The site on the chaperone NapD from Dyella poses a problem of mixed chemistry: its beta strands expose hydrophobic side chains among polar and charged ones. A helical minibinder, here of 64 residues, has to fit this surface while compensating for the water it displaces from polar groups. All structures and binding effects described here are computed, not measured.

Target sequence: MSDVHAPRPGAPARDEHHISSLVVLHRPEATDALKAFVDHRPALDIAVQGDCRCVMVCETDSQRAVMDHIDALEALPGVINVSLIYHHVEPRAVMDDVMETGATPRGTDA

Starting binder: NRRRELKKMLKEMKEIAQEAIAEGLSAEEIIERLTEFANKKGPKSLKKIALSLFTDPIIAFFNQ

Modelled complex:
Amino acid sequence: MSDVHAPRPGAPARDEHHISSLVVLHRPEATDALKAFVDHRPALDIAVQGDCRCVMVCETDSQRAVMDHIDALEALPGVINVSLIYHHVEPRAVMDDVMETGATPRGTDA
Amino acid sequence: NRRRELKKMLKEMKEIAQEAIAEGLSAEEIIERLTEFANKKGPKSLKKIALSLFTDPIIAFFNQ
Repeated sequence: MSDVHAPRPGAPARDEHHISSLVVLHRPEATDALKAFVDHRPALDIAVQGDCRCVMVCETDSQRAVMDHIDALEALPGVINVSLIYHHVEPRAVMDDVMETGATPRGTDA
Repeated sequence: NRRRELKKMLKEMKEIAQEAIAEGLSAEEIIERLTEFANKKGPKSLKKIALSLFTDPIIAFFNQ
């Protein structure tokens, strides 16, 4: 990991962690298709399902990925609209508890 | 780590919300249950994130 500290601005270096909640308004008959769509996408999870709307949580590595998921959801037959309700962003290293400077998580006790 | 703890909180909060909706609880009652859970679980910084992820959209879900 030596000299990677010279990435270009705007490159996907360091990946941000984007955590979002969405409200999806849809026709009732789109429910099964919506569930199947989410089942194949680890970034999306249905938190609450009603008759005509649901709450989803979305975890992505960029804002573009959030928008791509929203666009794909809105393209599904029977989906009326998708609203971004809450959006939190932080550096991925903070979220993942990346290894500190210590090199040996294990080994000989002192 | 923080990400794993957040995912655990979100999974449990999802179950709480789904059960409360099936019981016919109001948005206010659901949010109260989620808040009580979040206060008992995890660090303060994760509490705010997890609650905001659920509370804001639950209000929108019920109060359209």

Each mutation is made in the baseline, the best binder so far, and judged against it.

Problem: Binder R2, in helix 1, forms a salt bridge with target E90 and lies against target V94 and M95. What does R2N do?

Solution: It is predicted to diminish binding. N2 keeps no lasting contact with the target, probably because the short, neutral amide has neither arginine's reach nor its charge. The baseline is unchanged.

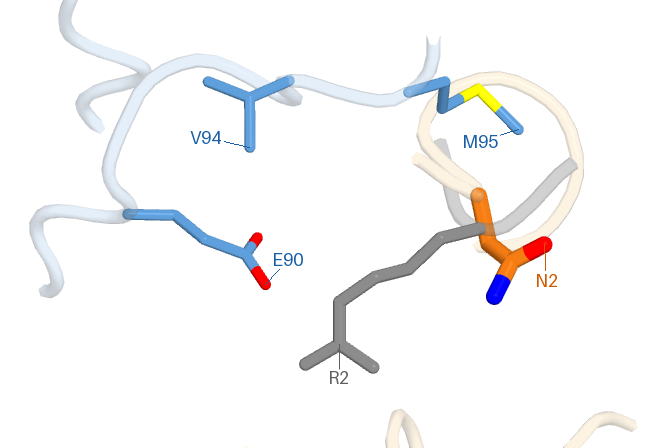
R2N beside target E90, V94 and M95, with the old side chain in gray, the new one in orange and target residues in blue. In every panel, a dashed line is a polar contact in that particular model; the text goes by what most predictions agree on, which may be fewer bonds.

Problem: In helix 3, binder F61 meets target V48, G50, R53 and V55, with a backbone hydrogen bond to that arginine. How does F61W fare?

Solution: It ranks about the same, so F61 stays. Tryptophan keeps those neighbours and adds target C54, but the hydrogen bond disappears, as does binder Q64's contact with target R53. The extra surface may simply offset these losses.

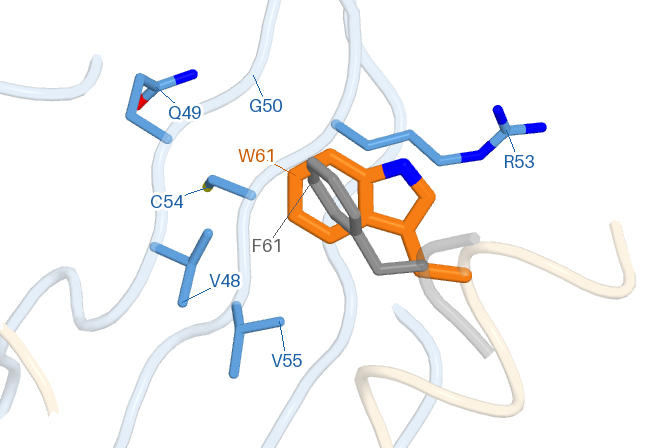
F61W with target V48, Q49, G50, R53, C54 and V55.

Problem: Binder L53, in helix 3, sits among target I19, S20, S21 and Y86 and makes a backbone hydrogen bond to target S21. What follows from L53K?

Solution: The predicted loss is large, and the mutant cannot be placed reliably on the target. A plausible cause is the cost of burying lysine's charge among uncharged neighbours.

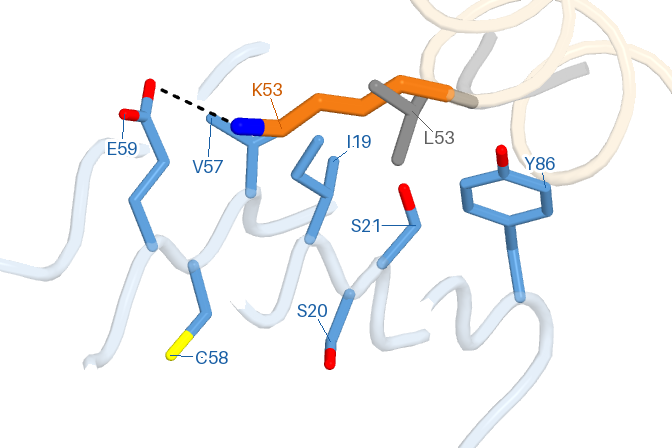
L53K with nearby target residues, including I19, S21, V57 and Y86.

Problem: From helix 1, binder K14 forms a salt bridge with target D45 and touches target A47. How does K14N rank?

Solution: It ranks worse. Asparagine still reaches target A47, but the salt bridge is gone, which suggests that the charge pair is what makes lysine useful here.

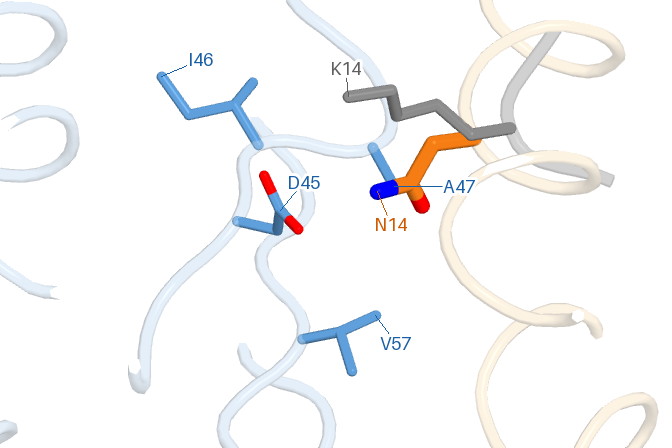
K14N near target D45, I46, A47 and V57.

Problem: The baseline still has L53 against target I19, S20, S21 and Y86. What is the effect of L53T?

Solution: It is predicted to boost binding, and T53 enters the baseline. Threonine keeps the backbone hydrogen bond to target S21 and contacts target I19, V57 and Y86. Elsewhere, binder Q18 gains a hydrogen bond to the backbone of target I46, and binder F54 reaches target V57. A compact, uncharged side chain may let both helices settle better onto the strands.

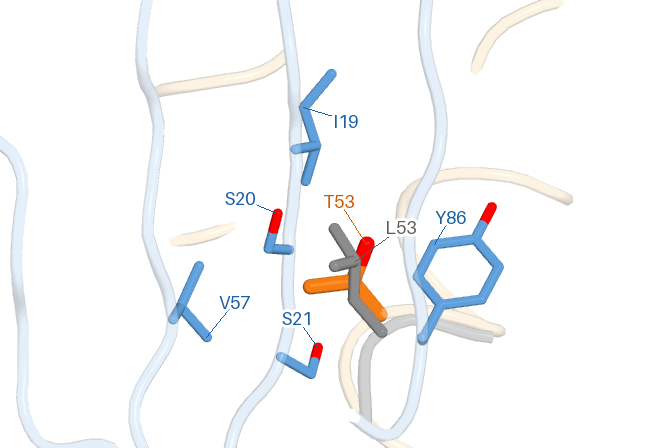
L53T among target I19, S20, S21, V57 and Y86.

Problem: In the new baseline, binder R2 still pairs with target E90. What happens with R2A?

Solution: The modelled interaction gets weaker. Alanine makes no persistent target contact, and as with asparagine, the missing salt bridge is the likely cost.

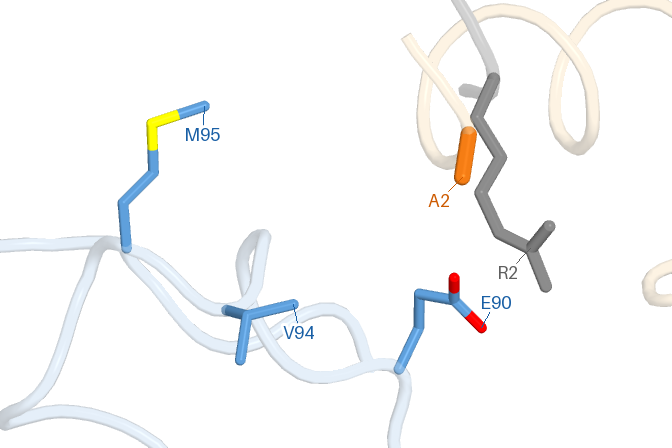
R2A with target E90, V94 and M95.

Problem: Binder A17, in helix 1, only grazes target V48. How does A17W compare?

Solution: It ranks far worse. Tryptophan contacts target A47, V48 and V55, but binder Q18 loses its hydrogen bond to target I46, and binder F54 and F61 part from target A47 and C54, respectively. The bulky ring probably acts as a wedge, making its own contacts at the expense of the surrounding fit.

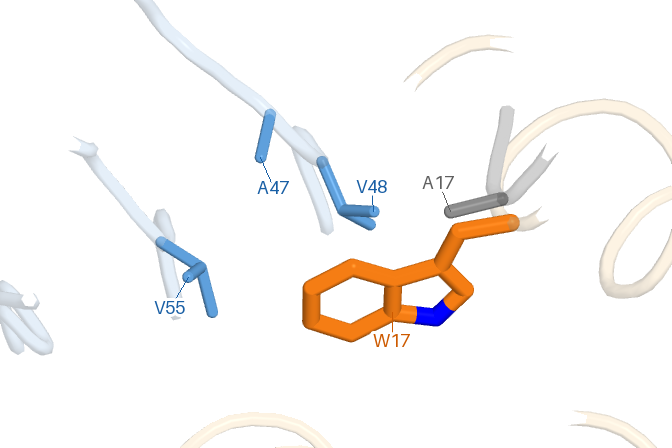
A17W facing target A47, V48 and V55.

Problem: Binder N1, in the loop that begins the chain, has no regular partner on the target. Does N1L matter?

Solution: The predicted effect is negative. Leucine finds no regular partner either, so the contacts do not explain the result.

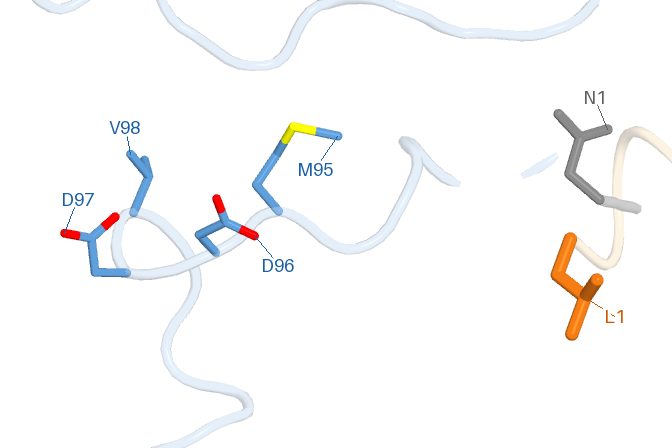
N1L with target M95, D96, D97 and V98.

Problem: Binder P57 lies within helix 3 and rests on target S21, V55 and I85. What does P57G bring?

Solution: It brings a large predicted loss. Glycine only brushes target S21, V23, V55 and I85, although binder K14 and I49 gain contacts with target I46 and I19, respectively. Removing proline's ring probably leaves a gap in the interface and loosens the backbone.

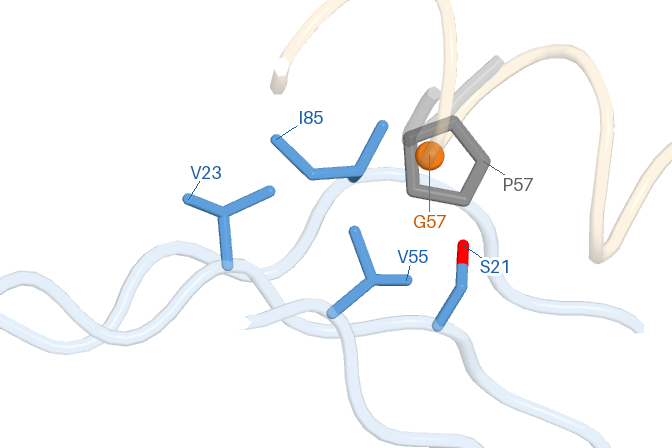
P57G opposite target S21, V23, V55 and I85.

Problem: With binder P57 again set against target S21, V55 and I85, what is expected of P57N?

Solution: The modelled interaction gets much weaker, and no dependable bound arrangement emerges. Asparagine presumably makes a poor substitute for the rigid, nonpolar ring, since nearby valine and isoleucine side chains cannot hydrogen-bond to its amide.

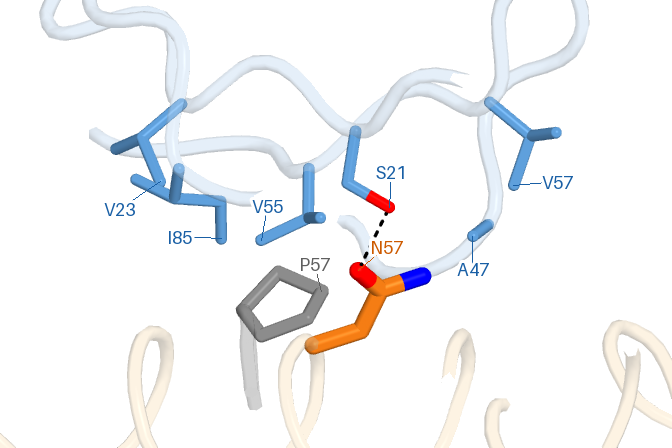
P57N with target S21, V23, A47, V55, V57 and I85.

Problem: In the baseline, binder R3 in helix 1 touches target H17 and forms a salt bridge with target D61. How does R3L fare?

Solution: The result is a predicted gain, and L3 is carried forward alongside T53. Leucine gives up the salt bridge but contacts target H17, E90 and R92, while binder K7 also reaches target H17. It may fit the nonpolar parts of these side chains better, and it removes a positive charge near target R92. An exposed salt bridge can be worth less than what replaces it.

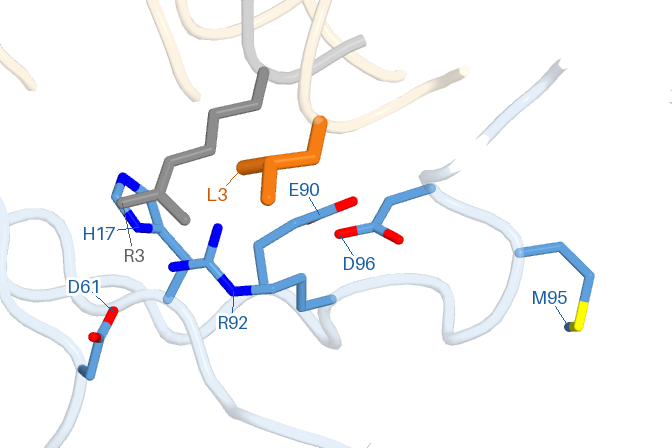
R3L with nearby target residues, including H17, D61, E90 and R92.

Problem: Now next to L3, binder R2 leans on target E90 and keeps its salt bridge to it. What does R2N do in this setting?

Solution: The mutant ranks worse. N2 makes only glancing contact with target E90, so the charge pair appears to matter with either neighbour at binder position 3.

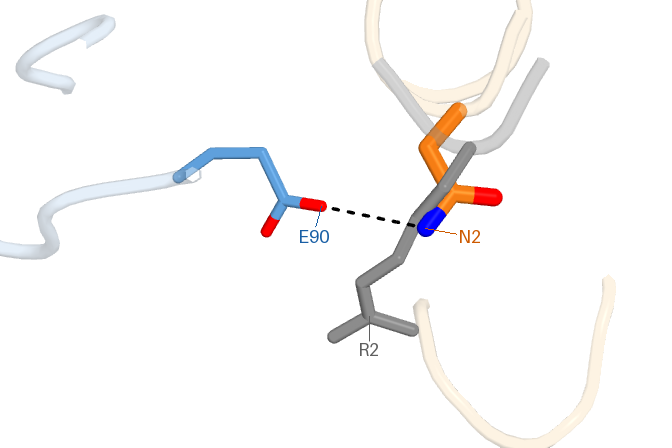
R2N beside target E90.

Problem: Binder P57 continues to cover target S21, V55 and I85. What is the effect of P57A?

Solution: It is predicted to diminish binding sharply. Alanine retains target V55 and I85 but loses target S21. Binder K7 trades target H17 for a salt bridge with target E59, while binder Q18 and I58 lose contact with target A47 and V48, respectively. Alanine usually suits helices, so this result, with those for glycine and asparagine, suggests that proline's particular shape positions the wider interface.

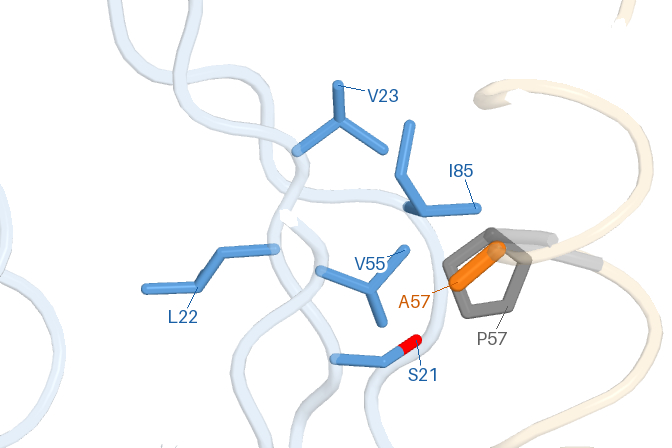
P57A with target S21, L22, V23, V55 and I85.

Problem: Binder I49, in helix 3, lies against target H88. How does I49H rank?

Solution: It ranks worse. Histidine keeps that contact and adds a hydrogen bond to target Y86, but binder T53 loses its contact with the same tyrosine. The new bond, which must compete with water, may not repay the disturbed packing.

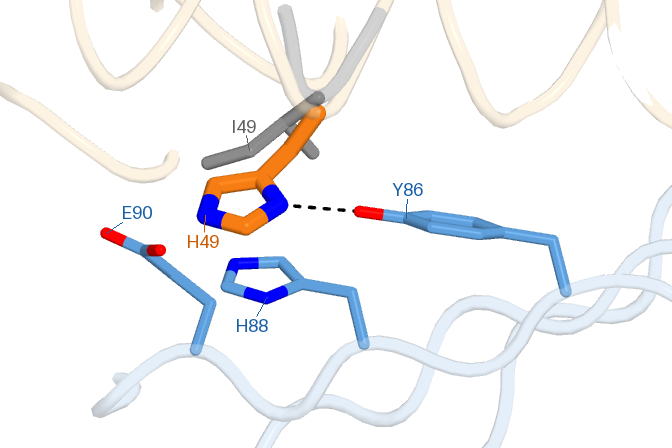
I49H near target Y86, H88 and E90.

Problem: Binder I21, in helix 1, touches target V48. What follows from I21V?

Solution: The predicted effect is about neutral, and the baseline keeps I21. Valine still meets target V48, so isoleucine's extra carbon seems to add little.

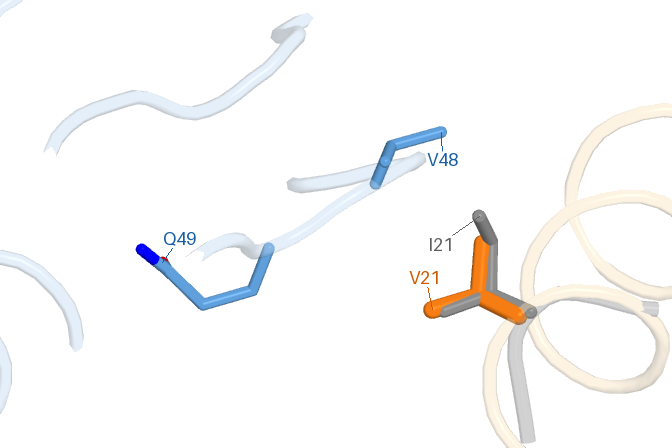
I21V beside target V48 and Q49.

Problem: In helix 3, binder S52 sits against target Y86. What happens with S52F?

Solution: The modelled interaction gets weaker. Phenylalanine also contacts target Y86, and binder Q18 gains a hydrogen bond to the backbone of target A47, but binder I58 leaves target V48. These distant changes suggest that the larger side chain shifts how the binder sits.

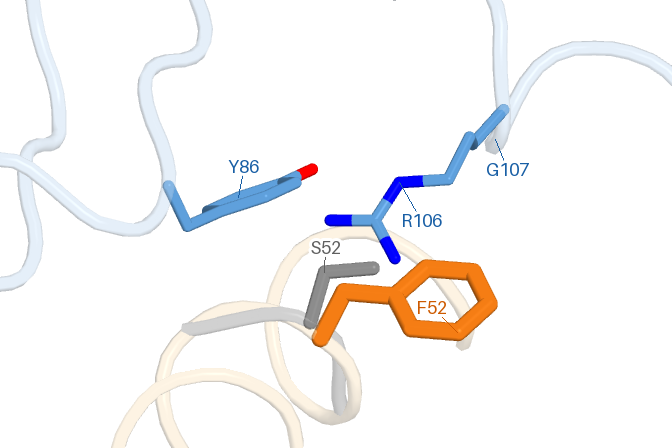
S52F with target Y86, R106 and G107, the old binder laid onto the new pose.

Problem: Binder N1 remains without a stable target contact. How does N1M compare?

Solution: This mutation gives a predicted loss. Methionine, like leucine, does not engage the target consistently, and again the contacts offer no explanation.

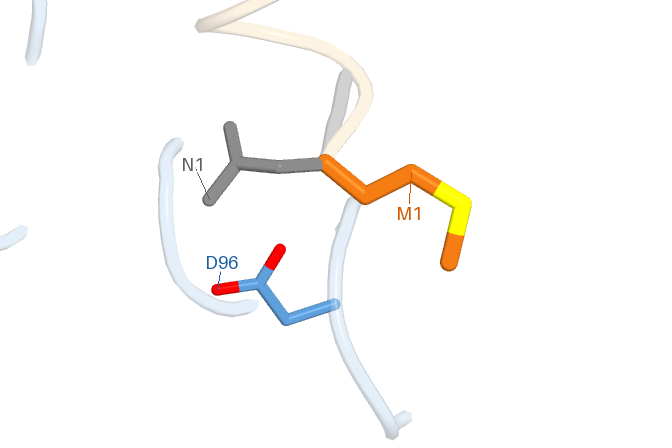
N1M with target D96, the old binder laid onto the new pose.

The best design overall carries L53T and R3L. It ranks far better than the starting binder, and its interface is predicted with confidence.

Final binder: NRLRELKKMLKEMKEIAQEAIAEGLSAEEIIERLTEFANKKGPKSLKKIALSTFTDPIIAFFNQ

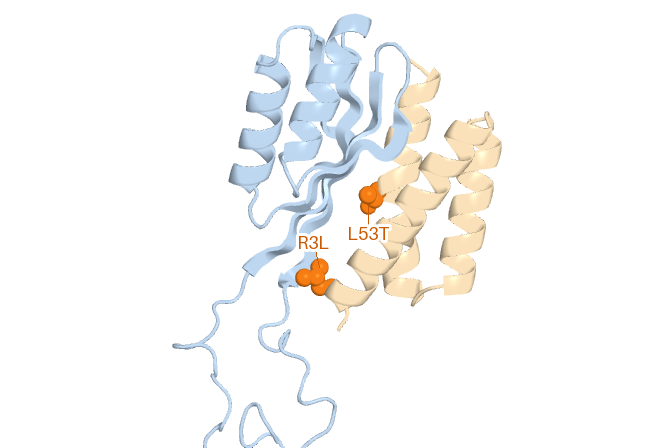
The whole final complex, with the target in pale blue, the binder in pale orange and the side chains changed by R3L and L53T as orange spheres.

The predictions favor a binder that lays helix 3 closely across the target's strands. Binder position 57 calls for proline against target S21, V55 and I85. Position 53 does best with compact, uncharged threonine beside target I19, V57 and Y86. Binder F54 and F61 extend this nonpolar surface, with tryptophan tolerated at 61, and binder I49 and S52 are preferred over histidine and phenylalanine, respectively.

Along helix 1, the predictions favor positive side chains at binder positions 2 and 14, paired with target E90 and D45, leucine at binder position 3, and isoleucine or valine at 21. They argue against leucine or methionine at binder position 1, and most strongly against tryptophan's bulk at 17, lysine's charge at 53 and giving up the proline at 57.